The surface we are looking at runs from a helix into a long loop, with exposed aromatic rings set among acidic side chains. It belongs to the chi subunit of DNA polymerase III from Gammaproteobacteria, and a helical minibinder of 72 residues covers it. All the structures and binding effects here are computed, not measured.

Here is the target: MNAIFWILSDQQQAPAHAKAANVTAHIHYACVLAADLYRQNKKLLIGVENQDQAHIVDDWLWQFEADRFIPHNLPGEGPHYGSPVEINWEPSQQRRGCFVNMCQTLPDYVGKLKGVNEWHDFVPNDDVGKAAARERYKLLKQAGFNLTTNQIPDSIV

And here is the starting binder: SNLSPEEKAELKKEMVQVVIYNYYRAKRYGLNPDDIAPELKKVLEEFEEDKITFEEALKKVREIVERHKAAQ

Structure prediction before any mutation:
């Protein structure tokens, strides 16, 4: 099982259109990553803490690329057999090989995520987010994940 | 500019997914999806008939949804 922590440097900010919509760099890059994984024909769950966070991610995933669409849904929405991207604050009813974590603390449903072989996480550039990311990194390492860190490229910023 | 038949078929499938997504999103915002669905279907038809591009169709869908949200 592989986990990648994507690092936002202290100088990286959300692009202008995300700032105008009050969308954080963290949320924006999660959407960029989700789109990239979708274009690799991967099925993913974007894990959030609650419905309000799900709506924020959903709205930005719909808006962030004006000329493209990433098929996605919240629980109880979309096609019967689901979309390639699901946003949920509970375990998906379907097995999904990719997990994209948006939670500060590892959610209660993490022990119920089956079929995950590729974990994507983030190190935000604020002090609280960094501390939470260190704790998640430690817990995933203790759980036997093979961990790597990558810098988010400036070219996507 | 000339899409292969396979590329066009894939974009048709994606536009159907756009319509389904916005049907459910309308319900989430308390809109009546039956008021929106005919307009979304019209956009899908225009795209399938090659009257508009995928980008133009997507823009029309976004405008339809925003107009119904604003009327609420």

The binder's first helix stretches across the target's Trp62 and Phe69 to its Asp58, Asp59 and Glu77, while the third helix meets the target loop around Asp67. Each variant changes the best design so far.

We begin with Y21Q, R28L and L58F, which together are predicted to be severely damaging. The binder gives up a ring lying against the target's Trp62, Phe69 and His72, loses salt bridges to Asp58 and Glu77, and gains bulk in its third helix. No convincing complex emerges, and we cannot apportion the blame.

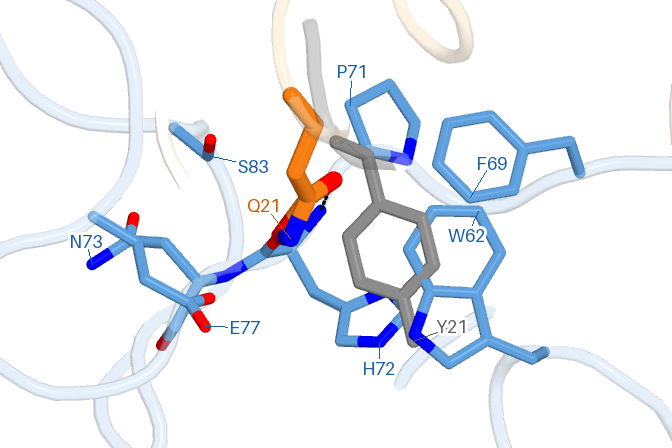
Y21Q, with the old side chain gray, the new one orange, and target residues including Trp62, Phe69 and His72 blue. Each close-up shows one of several predicted models, with close polar atoms joined by dashes; only those that persist from model to model count as bonds in the text.

F54Y is predicted to be tolerated, with no real gain. This third-helix position only grazes the target's Asp67, and tyrosine also brushes Phe69, so the added hydroxyl seems to have little to do. We keep phenylalanine.

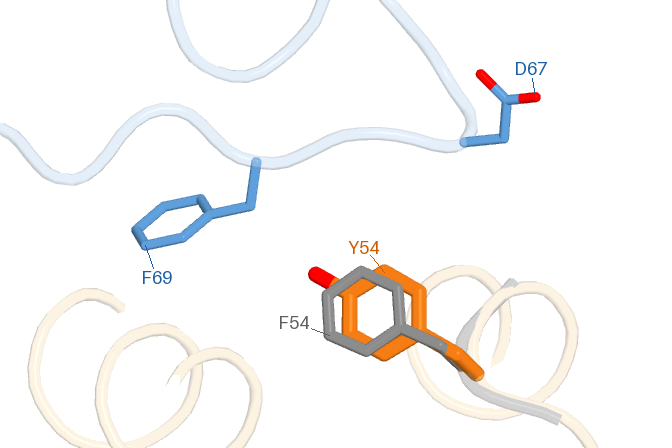
F54Y beside the target's Asp67 and Phe69.

The pair R25H and E55P is expected to enhance affinity. Binder position 25 trades a salt bridge with the target's Asp59 for a hydrogen bond to Asp58. In the third helix, Pro55 still rests against the target's Asp67, but without glutamate's negative charge. Relief of that repulsion is a plausible reason, though neither change is isolated. Both carry forward.

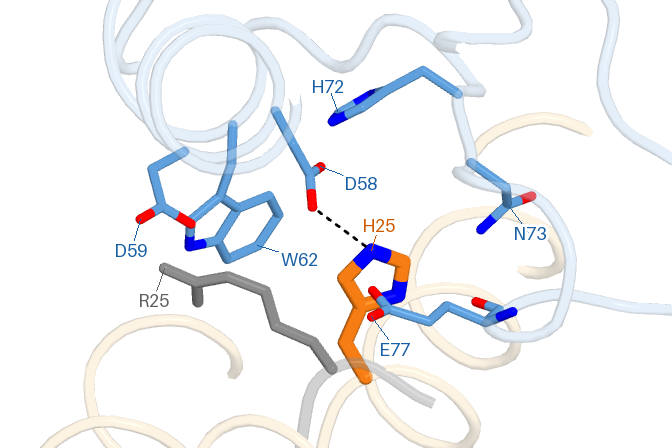
R25H among target residues including Asp58, Asp59 and Trp62.

With E14L, predicted binding is stronger. The first-helix glutamate lay against the target's Phe69, and leucine reaches both Phe69 and Pro71. A hydrocarbon side chain probably suits those nonpolar rings better than a charged one, and Leu14 joins the best design so far.

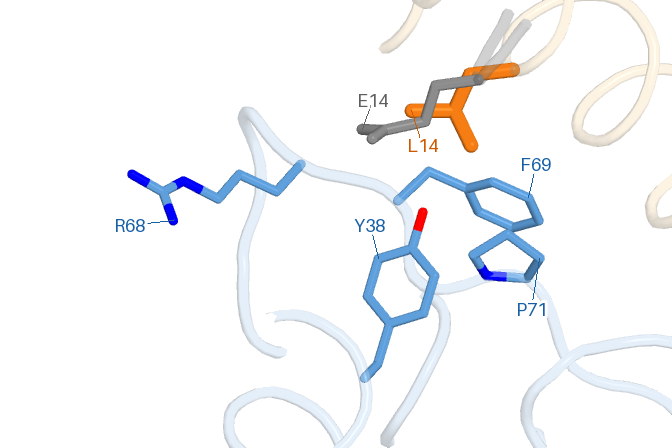
E14L with the target's Tyr38, Arg68, Phe69 and Pro71.

R28K is predicted to destabilize the complex greatly. In the current design, the binder's Arg28 forms salt bridges from the first helix to the target's Asp58, Asp59 and Glu77. Lysine keeps the charge, yet the binder cannot be placed reliably. Arginine's broad guanidinium group may be needed to span these acids.

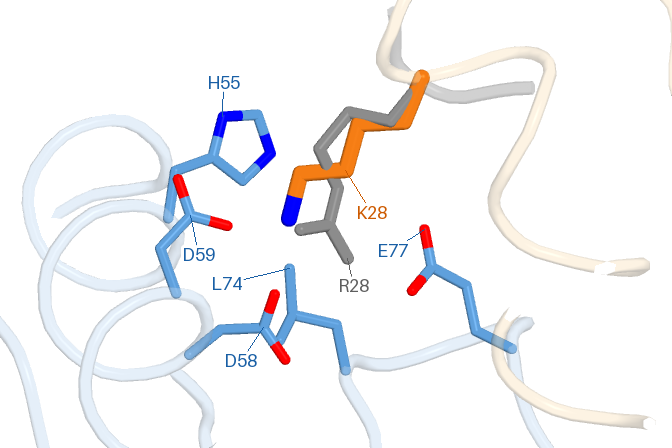
R28K, laid onto the earlier design's pose, near the target's His55, Asp58, Asp59 and Glu77.

The variant with I20R and I36V is predicted to bind worse. The binder's Ile20 covered Gly78 and Pro79 in the target loop, where arginine finds no lasting partner. Position 36, in the second helix, has no steady hold on the target either way. Both changes are dropped.

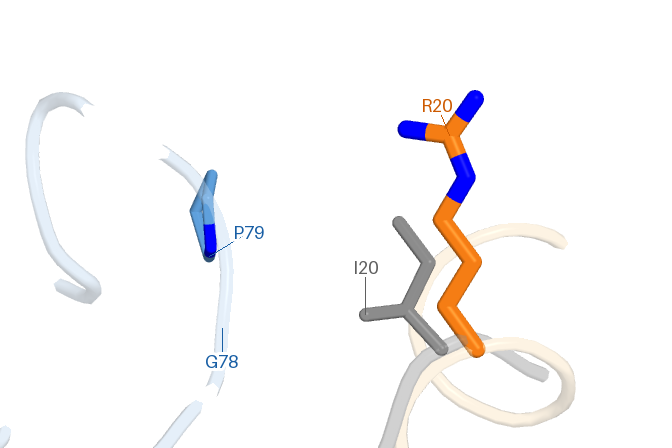
I20R beside the target's Gly78 and Pro79.

Y24K is expected to reduce affinity. The binder's Tyr24 lay over the target's Glu77 and Gly78, whereas lysine hydrogen-bonds to the Glu77 backbone. The binder's His25 gains hydrogen bonds too, but its Ile20 leaves Gly78. The new polar contacts apparently cannot replace the lost packing.

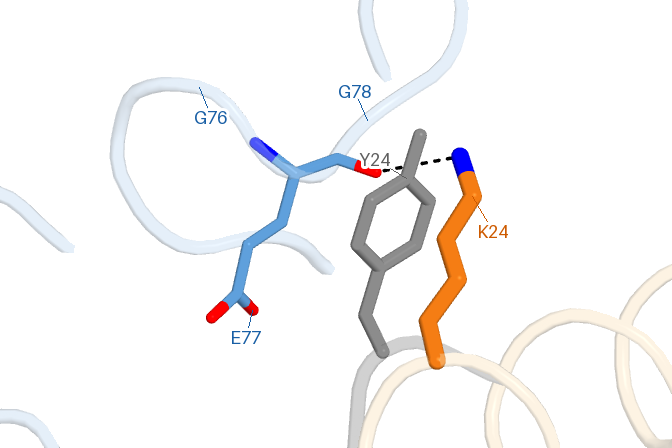
Y24K at the target's Gly76, Glu77 and Gly78.

With R28H, predicted binding is far weaker. Histidine is shorter than arginine and mostly neutral, so it probably cannot maintain the salt bridges to the target's acidic cluster. No dependable bound arrangement appears.

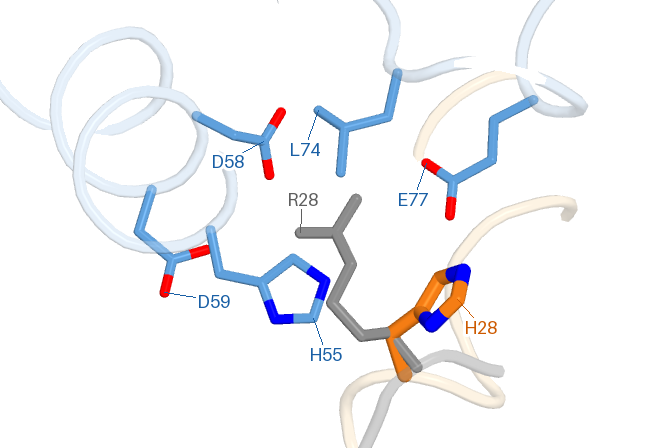
R28H, superimposed on the earlier design's pose, near the target's Asp58, Asp59 and Glu77.

Now take Y21R, Y24N and P55A, a combination predicted to be highly damaging. The binder's Arg21 gains salt bridges to the target's Asp58 and Asp59 but abandons Phe69 and His72. Meanwhile, its Asn24 loses hold of the loop, and its Ala55 only skims the target's Asp67. Matching charges seems a poor exchange for so much close fit.

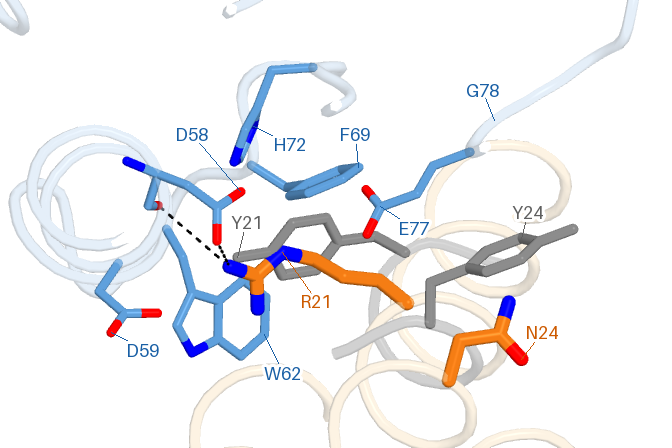
Y21R and Y24N with target residues including Asp58, Trp62, Phe69 and Glu77.

Y24L is predicted to destabilize the complex. Leucine hardly reaches the target's Glu77 and Gly78, and the binder's Ile20 again slips off Gly78. Taken with the lysine result, this suggests that a flat ring fits this stretch of loop better than an aliphatic chain.

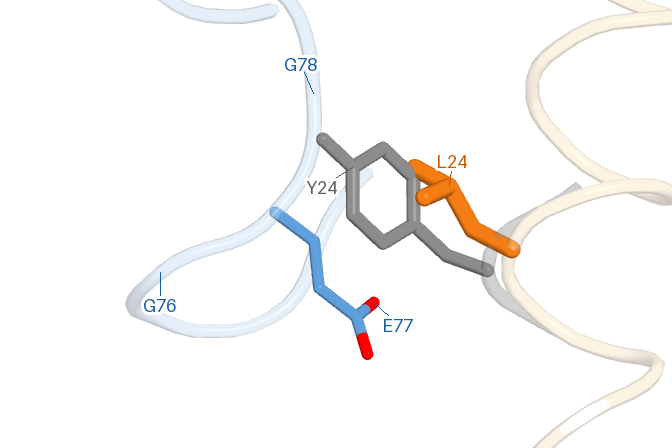
Y24L beside the target's Gly76, Glu77 and Gly78.

Together, V18I, Y21L and R62I are expected to reduce affinity sharply. The binder's Val18 and Tyr21 sat against the target's Trp62 and Phe69, while its Arg62 hydrogen-bonded to the target backbone at Trp62, Glu65 and Ala66. None of the replacement side chains can hydrogen-bond, but without a credible complex we cannot say which change matters most.

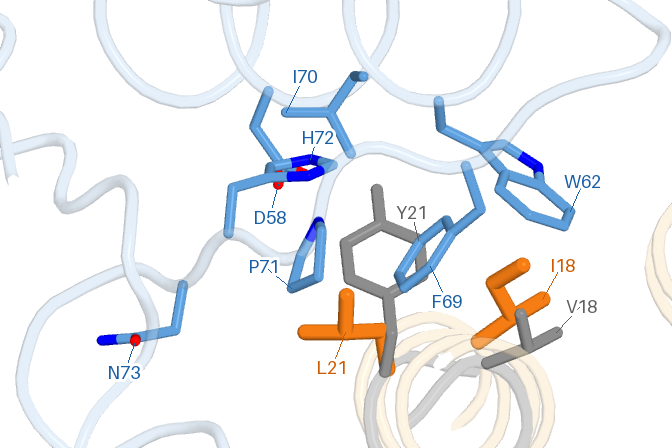
Y21L and V18I, laid onto the earlier design's pose, near the target's Trp62, Phe69 and His72.

The variant carrying V18L and H25Y is predicted to bind far worse. The binder's Leu18 still meets the target's Trp62 and Phe69, and Tyr25 adds a hydrogen bond to Asp59 and contact with Trp62. However, the binder's Pro55 and Val61 lose their contacts. Extra bulk might lever the third helix away, but the contacts do not fully explain so large a loss.

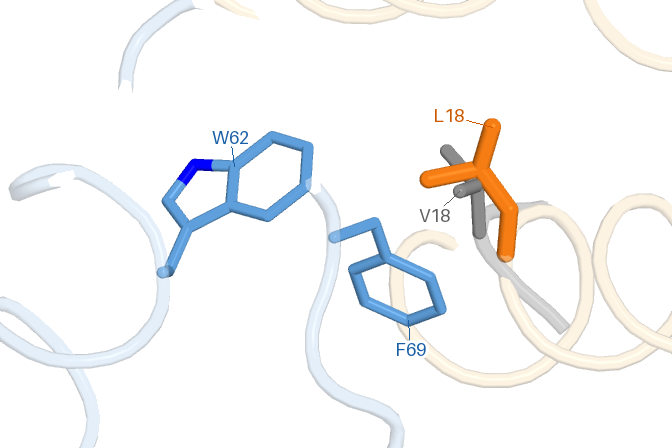
V18L against the target's Trp62 and Phe69.

I20R alone is predicted to be strongly damaging. Arginine touches the target's Pro79 but not Gly78, which suggests that compact, nonpolar isoleucine fits here better. Why the penalty was smaller alongside I36V is not apparent from the contacts.

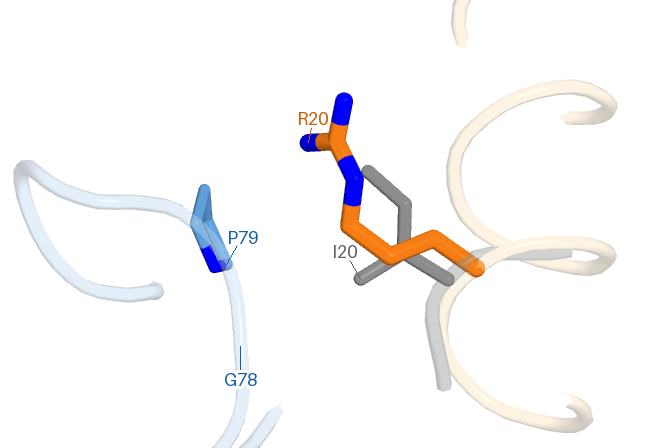
I20R with the target's Gly78 and Pro79.

H25R, D35A and P38G are jointly predicted to be advantageous. The binder's His25 was only grazing the target's Asp58 and Asp59, and the restored arginine makes a salt bridge to Asp59. Positions 35 and 38, in the second helix, have no steady target contact before or after, so any contribution is presumably indirect. We cannot divide the credit, and all three enter the best design so far.

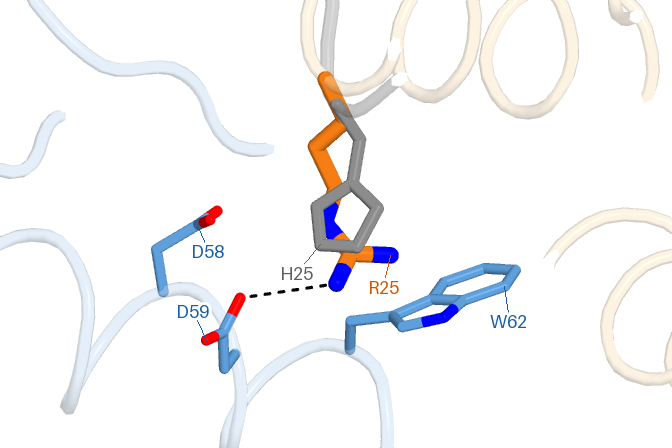
H25R near the target's Asp58, Asp59 and Trp62.

With N22R and R62E, predicted binding is much weaker. The binder's small Asn22 sat against the target's Trp62, where arginine may be crowded. Glutamate at binder position 62 cannot donate arginine's hydrogen bonds to the target backbone. Either could explain why no clear binding mode remains.

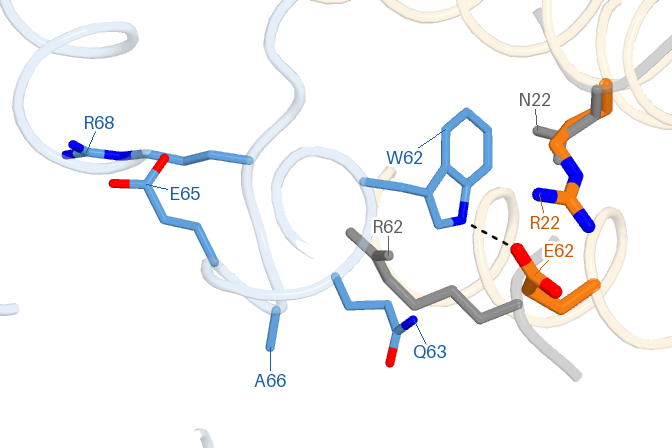
R62E and N22R with target residues including Trp62, Glu65 and Ala66.

R25E with R62M is predicted to destabilize the complex severely. The first change puts a negative charge where arginine paired with the target's Asp59, and the second removes the hydrogen-bond donors facing the target backbone. The binder's placement becomes uncertain, so both explanations remain inferences.

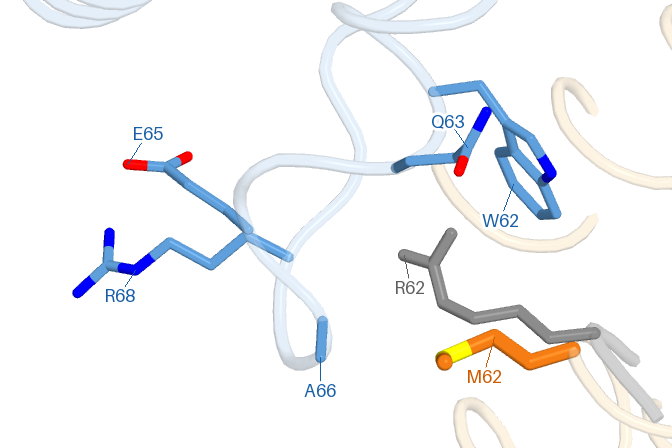
R62M, overlaid on the earlier design's pose, near the target's Trp62, Glu65, Ala66 and Arg68.

L14V, Y24F and R25K are expected to leave affinity about the same. The binder's Val14 keeps the target's Phe69 but loses Pro71, its Phe24 still covers Glu77 and Gly78, and its Lys25 pairs with Asp58 and Asp59. Each change preserves the side chain's general character, which may be why the set is tolerated. It is not carried forward.

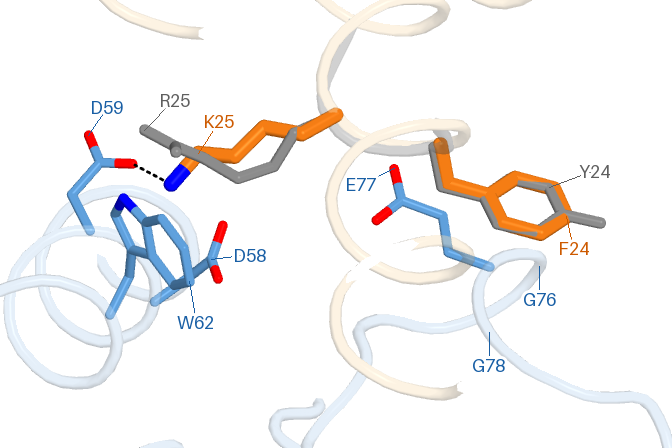
Y24F and R25K with target residues including Asp58, Asp59, Glu77 and Gly78.

The R28E variant is predicted to bind much worse. An acid replaces the arginine that bridged the target's Asp58 and Glu77, probably turning attraction into repulsion. As with lysine and histidine here, no reliable complex is found.

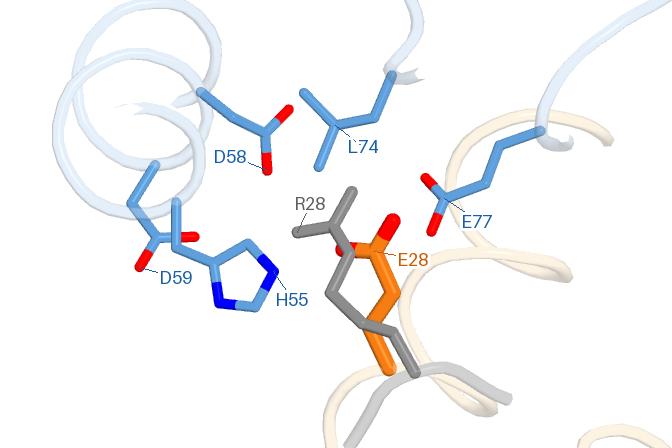
R28E, laid onto the earlier design's pose, near the target's Asp58, Asp59 and Glu77.

The best design overall therefore carries E14L, D35A, P38G and E55P, with position 25 back at its original arginine. It is predicted to bind far better than the starting design, and its interface is modelled with confidence.

Here is its sequence: SNLSPEEKAELKKLMVQVVIYNYYRAKRYGLNPDAIAGELKKVLEEFEEDKITFPEALKKVREIVERHKAAQ

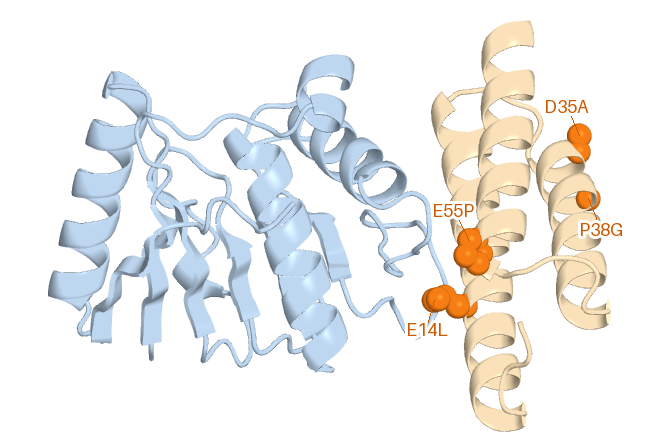
The whole final complex, with the target pale blue, the binder pale orange, and side chains that differ from the start as orange spheres.

So what does this target want? The predictions favor positive charge facing its Asp58, Asp59 and Glu77. Binder position 28 calls specifically for arginine, since every substitute tried is predicted to be severely damaging, while position 25 appears more accommodating. Along the target loop, they favor nonpolar cover from the binder: leucine at 14, isoleucine at 20 and an aromatic ring at 24.

Around the target's Trp62, the predictions favor keeping the binder's Val18, Tyr21, Asn22 and backbone-binding Arg62, although that evidence comes entirely from combined changes. They argue against placing acids opposite the target's acids, as at binder position 28 and probably 25 and 55, and against giving up close packing for an extra hydrogen bond or salt bridge.